# Editing a minibinder against a chalcone isomerase domain-containing protein

The target is a chalcone isomerase domain-containing protein from Burkholderiales.

Target sequence: MGAAGMGLAMSGLVGEAWAAKARSELPVPPEVAQNLAQARLQGDSRFRHYGFHVYDAQLWVPPGFEAGRVFSQPFALSLVYARSLKARDIAERSIDEMRRQATLGEAEAQRWLQAMNTAFADVRSGDRLTGLHQVNLGASFFLNGQATRVIDDPRFATLFFGIWLSPATSAPALRRDLLGA

Starting binder: DETDAELIKEMEKLAKEIKENKGSDDAEELIKRLEKLIAQFQKNNPDGSADEAIDAAIQIIFLFPA

Predicted starting complex, target first:
């Protein structure tokens, strides 16, 4: 156990504990700090799809945030991608996930698809895409801290952030992690 | 080796077939097959040398509900 004392079993257990601690002490992204006063981490989660790690998600909230009335409050959702994804594919998936919550007309869906395609940009592993929810106004997007687009549509914002935060989400474990349940 | 090239070709074939069958029950079975091929390919290439091909296949699966 001498040389192996720092071996697989010990490094595995220590690595998991340090990774969990590091996540709980995550720095506030600059775009969140600049746009959400006194932001604190509500929760975070690793999102997997068909077992593949797609991104790590963080929900940032102001003091006094209430998980029971999410969409009447400001917040920021920050995703750090683990894979390369095209903006078009992210936007298409987003439309499909928004349709779990409401019926979207074809013209509405096409308009939002085009807006998201300019808001998201193609991402690579390590890129951070942040959405800022502004109550009754819309959603502001940032890629690696740089503002990309504002989608000034409250219905869009509710349904878009509802992908993660609505009871209708396709990923209920992710929602529970983000809301701190 | 040609085994990796064969896996990539099969993954590409499945990805195209999945895209053509979006919204059908048949797509779900094809996605399960692609998931298995991706997992096998990752297992064969743990050093990340195949990440571009794996990312391309995951991009297709990303478009479908789990």
């Amino acid at each position: 156990m001498g040389a192996a004392g720092m071996g697989l079993a010990m490094s595995g257990l220590v690595g998991e504990a340090w990774a969990a601690k590091a996540r709980s002490e995550l720095p506030v992204p600059p775009e969140v700090a600049q746009n959400l006063a006194q932001a604190r981490l509500q929760g975070d989660s690793r999102f997997r799809h068909y077992g593949f790690h797609v991104y790590d998600a963080q929900l940032w909230v102001p003091p006094g945030f209430e998980a029971g009335r999410v969409f009447s409050q400001p917040f920021a959702l920050s995703l750090v991608y683990a894979r390369s994804l095209k903006a078009r594919d992210i936007a298409e998936r987003s439309i499909d996930e928004m349709r779990r919550q409401a019926t979207l007309g074809e013209a509405e869906a096409q308009r939002w698809l085009q807006a998201m395609n300019t808001a998201f940009a193609d991402v690579r592993s390590g890129d951070r895409l942040t959405g800022l929810h502004q109550v009754n106004l819309g959603a502001s997007f940032f890629l690696n801290g740089q503002a990309t687009r504002v989608i000034d549509d409250p219905r869009f914002a509710t349904l878009f952030f509802g992908i993660w935060l609505s009871p209708a989400t396709s990923a209920p474990a992710l929602r529970r992690d983000l809301l701190g349940a | 080796d040609e085994t990796d090239a064969e896996l990539i070709k099969e993954m590409e074939k499945l990805a195209k077939e999945i895209k053509e069958n979006k919204g059908s029950d048949d797509a779900e079975e094809l996605i399960k097959r692609l998931e298995k091929l991706i997992a096998q390919f990752q297992k064969n290439n743990p050093d990340g040398s195949a990440d571009e091909a794996i990312d391309a296949a995951i991009q297709i699966i990303f478009l479908f509900p789990a």

The binder's second helix rests Ile31, Glu35 and Ile38 against target Tyr50 and Phe52. Its third helix runs past target Arg83, Ser84 and Leu85, and its tail makes backbone hydrogen bonds to target His49, Tyr50 and Arg93.

All structures and binding changes here come from computer prediction, not measurement. Each round edits the template, the best binder so far.

## Round 1: F62M

Binder Phe62, in the third helix, contacts target Val54, Leu85, Asp89, Ile90 and Arg93. With methionine there, the design is expected to be a weaker binder, and the template stays. No reliable pose emerges, perhaps because a flexible chain fills this partly hydrophobic site less well than a ring.

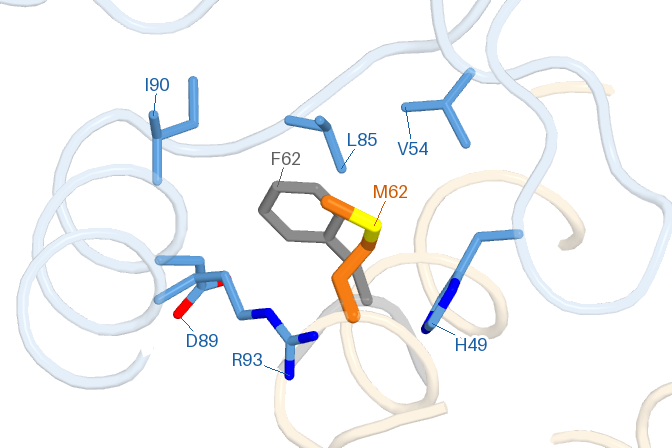
F62M near target Val54, Leu85 and Ile90, with the old side chain gray, the new one orange and target residues blue. Only one of the repeated predictions is pictured each time, with dashes for its possible hydrogen bonds; only those that persist from model to model count as bonds in the text.

## Round 2: E35V

Binder Glu35 lies against target Tyr50 and Phe52. The valine variant is expected to be a stronger binder and becomes the template. Val35 touches the same rings, which probably favor a nonpolar neighbor over a carboxylate.

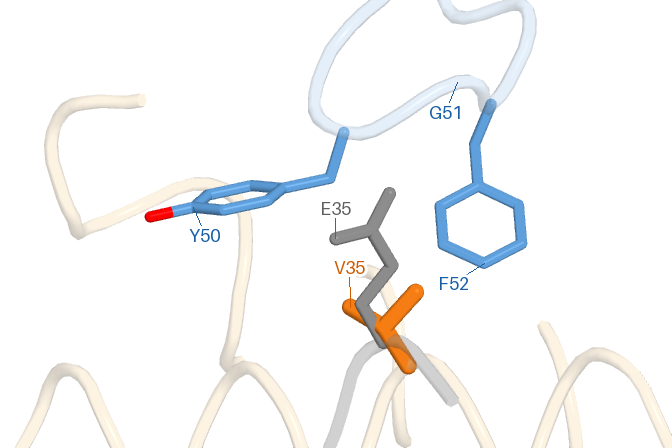
E35V beside target Tyr50 and Phe52.

## Round 3: I58D/P65W

Binder Ile58 contacts target Phe52 and Arg83, while Pro65 in the tail hydrogen-bonds through its backbone to target Tyr50. A far weaker binder is expected, and both edits are dropped. The variant cannot be placed with confidence. Either a charge against Phe52 or a bulky tryptophan in the tail could be responsible.

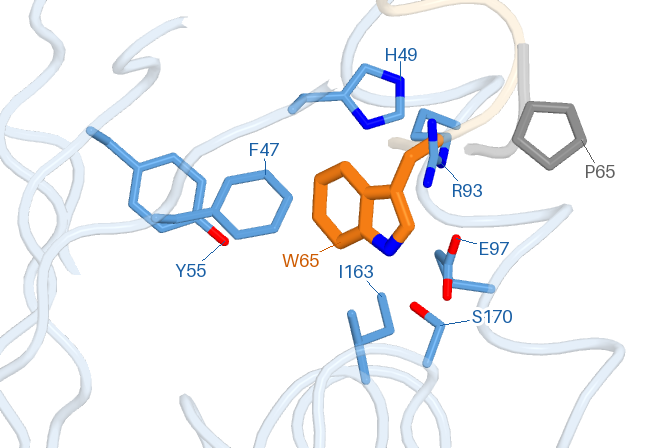
P65W, overlaid on the template's pose, near target His49, Arg93 and Glu97.

## Round 4: A66S

The binder's last residue, Ala66, only grazes target His49 and Tyr50. Serine is expected to leave binding about the same and is not kept. It sits against Tyr50, apparently to little effect.

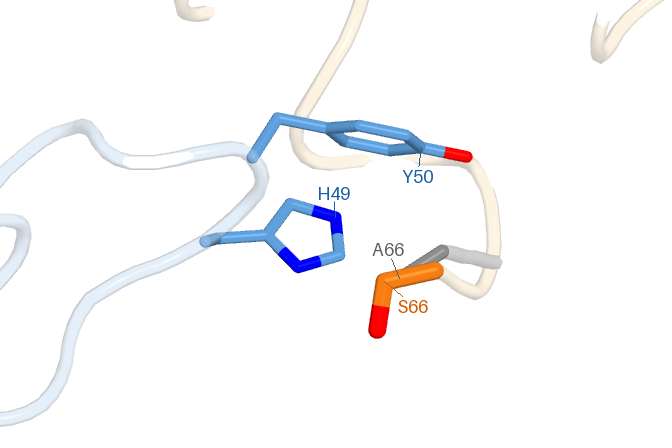
A66S beside target His49 and Tyr50.

## Round 5: K22T/Q59H

Binder Lys22, in a loop, forms a salt bridge with target Glu92. Binder Gln59 touches target Ser84 and Leu85 and hydrogen-bonds to the Ser84 backbone. This pair is expected to make a far weaker binder and is discarded. No dependable pose is found. Threonine cannot form the salt bridge and histidine may fit poorly, but their effects cannot be separated.

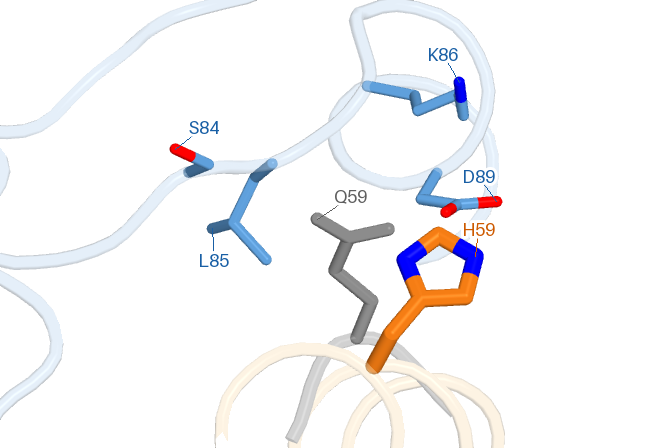
Q59H near target Ser84, Leu85 and Asp89.

## Round 6: F64M/A66V

The backbone of binder Phe64 hydrogen-bonds to target His49 and Arg93, while Ala66 has only glancing contacts. The result is expected to be a weaker binder, so the template stands. Met64 keeps only the His49 bond, Val66 remains peripheral, and binder Val35 loses target Tyr50. The tail may be less firmly seated.

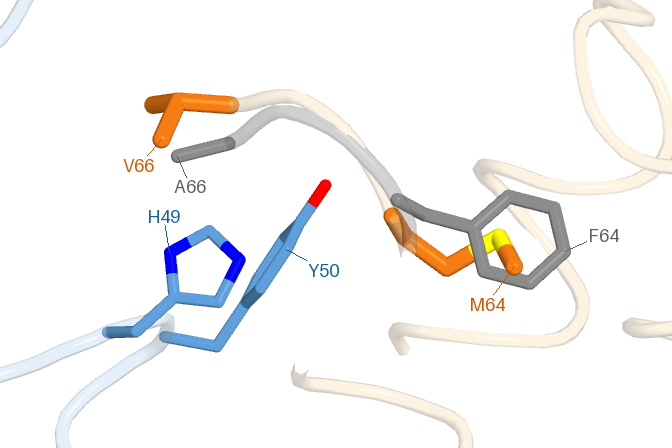
F64M/A66V beside target His49 and Tyr50.

## Round 7: Q59R/F64Q

Binder Gln59 bonds to the backbone of target Ser84, and Phe64 to target His49 and Arg93. Little change in binding is expected, and neither edit is adopted. Arg59 and Gln64 preserve these bonds, suggesting that neither original side chain is essential. Binder Ile61 gains target Phe52, while Val35 loses target Tyr50.

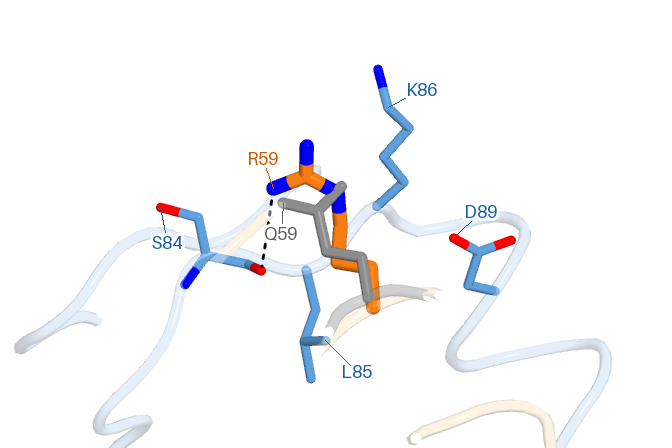
Q59R near target Ser84, Leu85 and Asp89.

## Round 8: A66E

Binder Ala66 still just brushes target His49 and Tyr50. Glutamate is expected to give a stronger binder and enters the template. It lies against both residues and hydrogen-bonds to the Tyr50 backbone. Its reach and ability to accept hydrogen bonds probably secure the end of the tail.

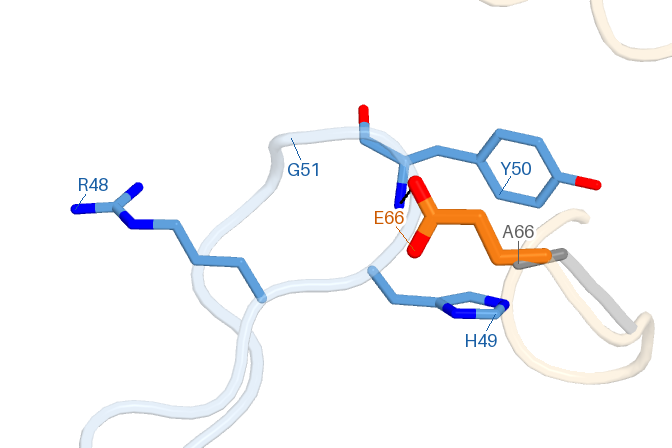
A66E beside target Arg48, His49 and Tyr50.

## Round 9: I38A/A50K

Binder Ile38 touches target Phe52, whereas binder Ala50, in a loop, has no lasting target contact. A stronger binder is expected, and both edits carry forward. Ala38 still meets Phe52, and Lys50 stays free. Binder Asp51 gains a salt bridge with target Arg83, while Ile31 loses target Tyr50 and Val35 loses Phe52. The helices may have resettled, though neither edit alone can be credited.

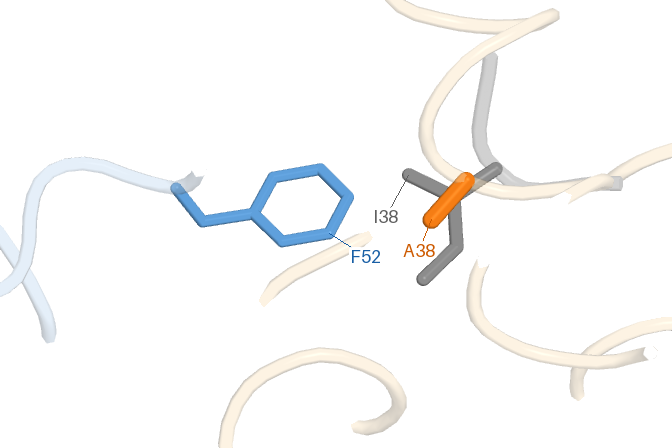
I38A beside target Phe52.

## Round 10: P65M

Binder Pro65 makes a backbone hydrogen bond to target Tyr50. With methionine, predicted binding is essentially level, and proline stays. Met65 keeps the bond and reaches target Arg93, Glu97 and Arg100. Binder Ile54 gains target Phe52, while Gln59 loses target Leu85. These charged partners may offer a nonpolar chain little.

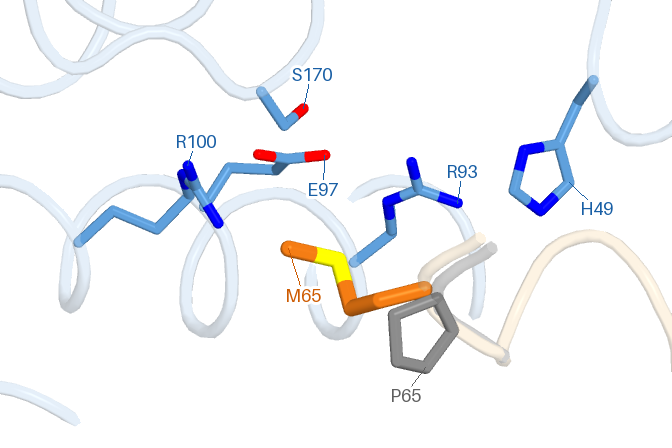
P65M near target Arg93, Glu97 and Arg100.

## Round 11: I58V/I61L

Binder Ile58 contacts target Phe52 and Arg83, while Ile61 touches target Tyr50 and bonds through its backbone to His49. The variant is expected to be a stronger binder and replaces the template. These contacts persist, and Leu61 also reaches Phe52. Binder Ile31, Ile54 and Asp55 gain packing against target Tyr50, Phe52 and Arg83, respectively. Together, the reshaped side chains seem to allow a closer fit.

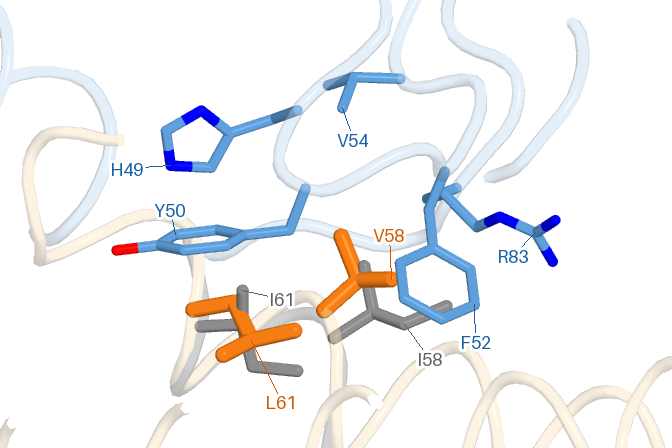
I58V/I61L among target Tyr50, Phe52 and Arg83.

## Round 12: F62M

Binder Phe62 still occupies the site around target Val54, Leu85 and Ile90. On this template, methionine is expected to bind about equally well and is not retained. Met62 touches only target His49 and Val54, and binder Gln59 loses packing against target Ser84. The edits accumulated since round 1 may make the ring less necessary.

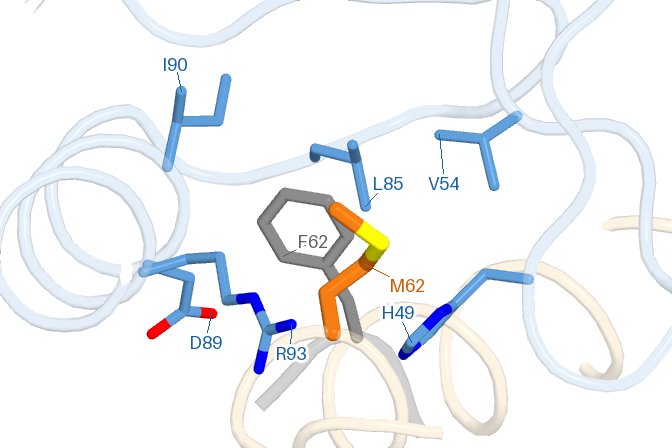
F62M near target His49, Val54 and Leu85.

## Round 13: E29K/Q59G

Binder Glu29, in the second helix, has no stable target contact, while Gln59 engages target Ser84 and Leu85. No appreciable change in binding is expected, so the template remains. Lys29 stays clear of the target, and Gly59 merely skims target Leu85 and Asp89. The Ser84 hydrogen bond appears dispensable here.

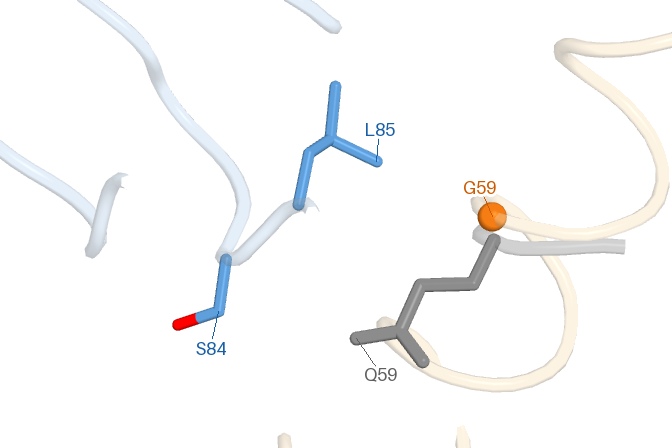
Q59G beside target Ser84 and Leu85.

## Round 14: E66R

Binder Glu66 rests against target His49 and Tyr50, bonding to the latter's backbone. Reversing the charge is expected to produce a weaker binder, so glutamate stays. Arg66 hardly reaches either residue, and binder Phe64 loses its bond to target Arg93. The position probably needs a hydrogen-bond acceptor as well as length.

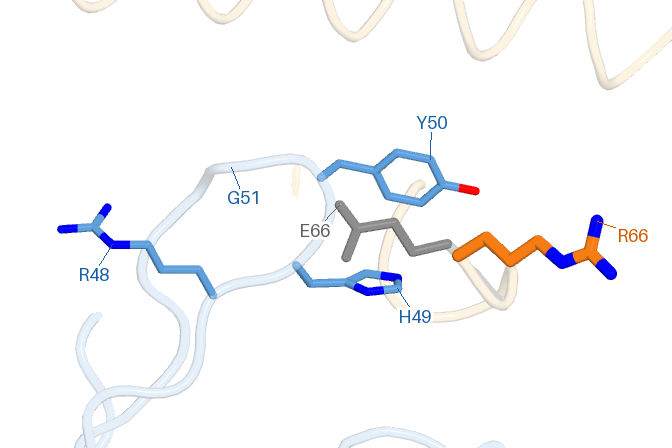
E66R beside target Arg48, His49 and Tyr50.

## Round 15: V35I/P65Q

Binder Val35 touches target Tyr50, to which Pro65 makes a backbone hydrogen bond. This variant is expected to be a weaker binder and is set aside. Both contacts survive, although binder Phe62 loses target Val54. The contacts do not clearly explain the decline.

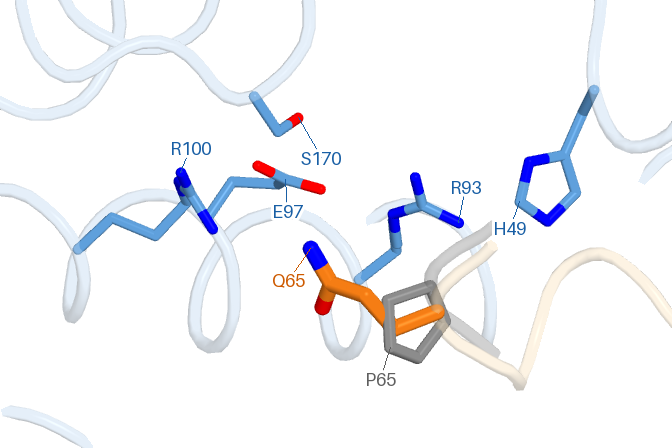
P65Q near target His49, Arg93 and Glu97.

## The final design

The best design carries E35V/I38A/A50K/I58V/I61L/A66E. It has a confidently modelled interface and is expected to be a far stronger binder than the start.

Final binder: DETDAELIKEMEKLAKEIKENKGSDDAEELIKRLVKLAAQFQKNNPDGSKDEAIDAAVQILFLFPE

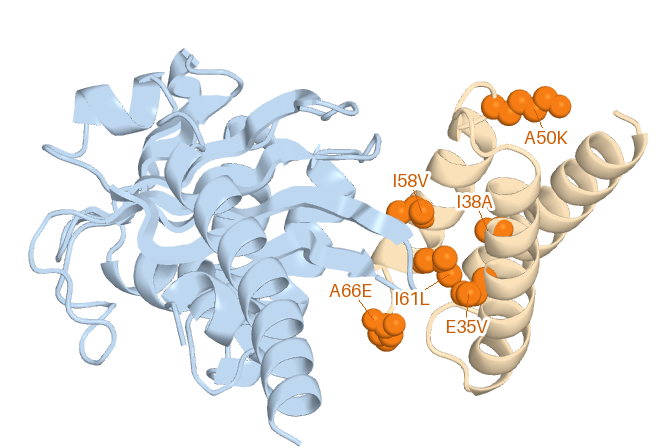
The final complex, with the target pale blue, the binder pale orange and side chains that differ from the start as orange spheres.

## What this target wants

The predictions favor small to medium nonpolar side chains around target Tyr50 and Phe52, supplied by binder Ile31, Val35, Ala38, Ile54, Val58 and Leu61. Binder Asp51 and Asp55 complement target Arg83. Phe62 is the safer choice against target Val54, Leu85 and Ile90, although its advantage depends on the template.

Binder positions 61, 64 and 65 hold target His49, Tyr50 and Arg93 through backbone hydrogen bonds, and glutamate is preferred at 66. Position 59 tolerates arginine or glycine in the pairs tried.

The predictions disfavor glutamate at binder position 35 and arginine at 66. They also argue against I58D/P65W, K22T/Q59H, F64M/A66V and V35I/P65Q, without showing which edit in each pair is responsible.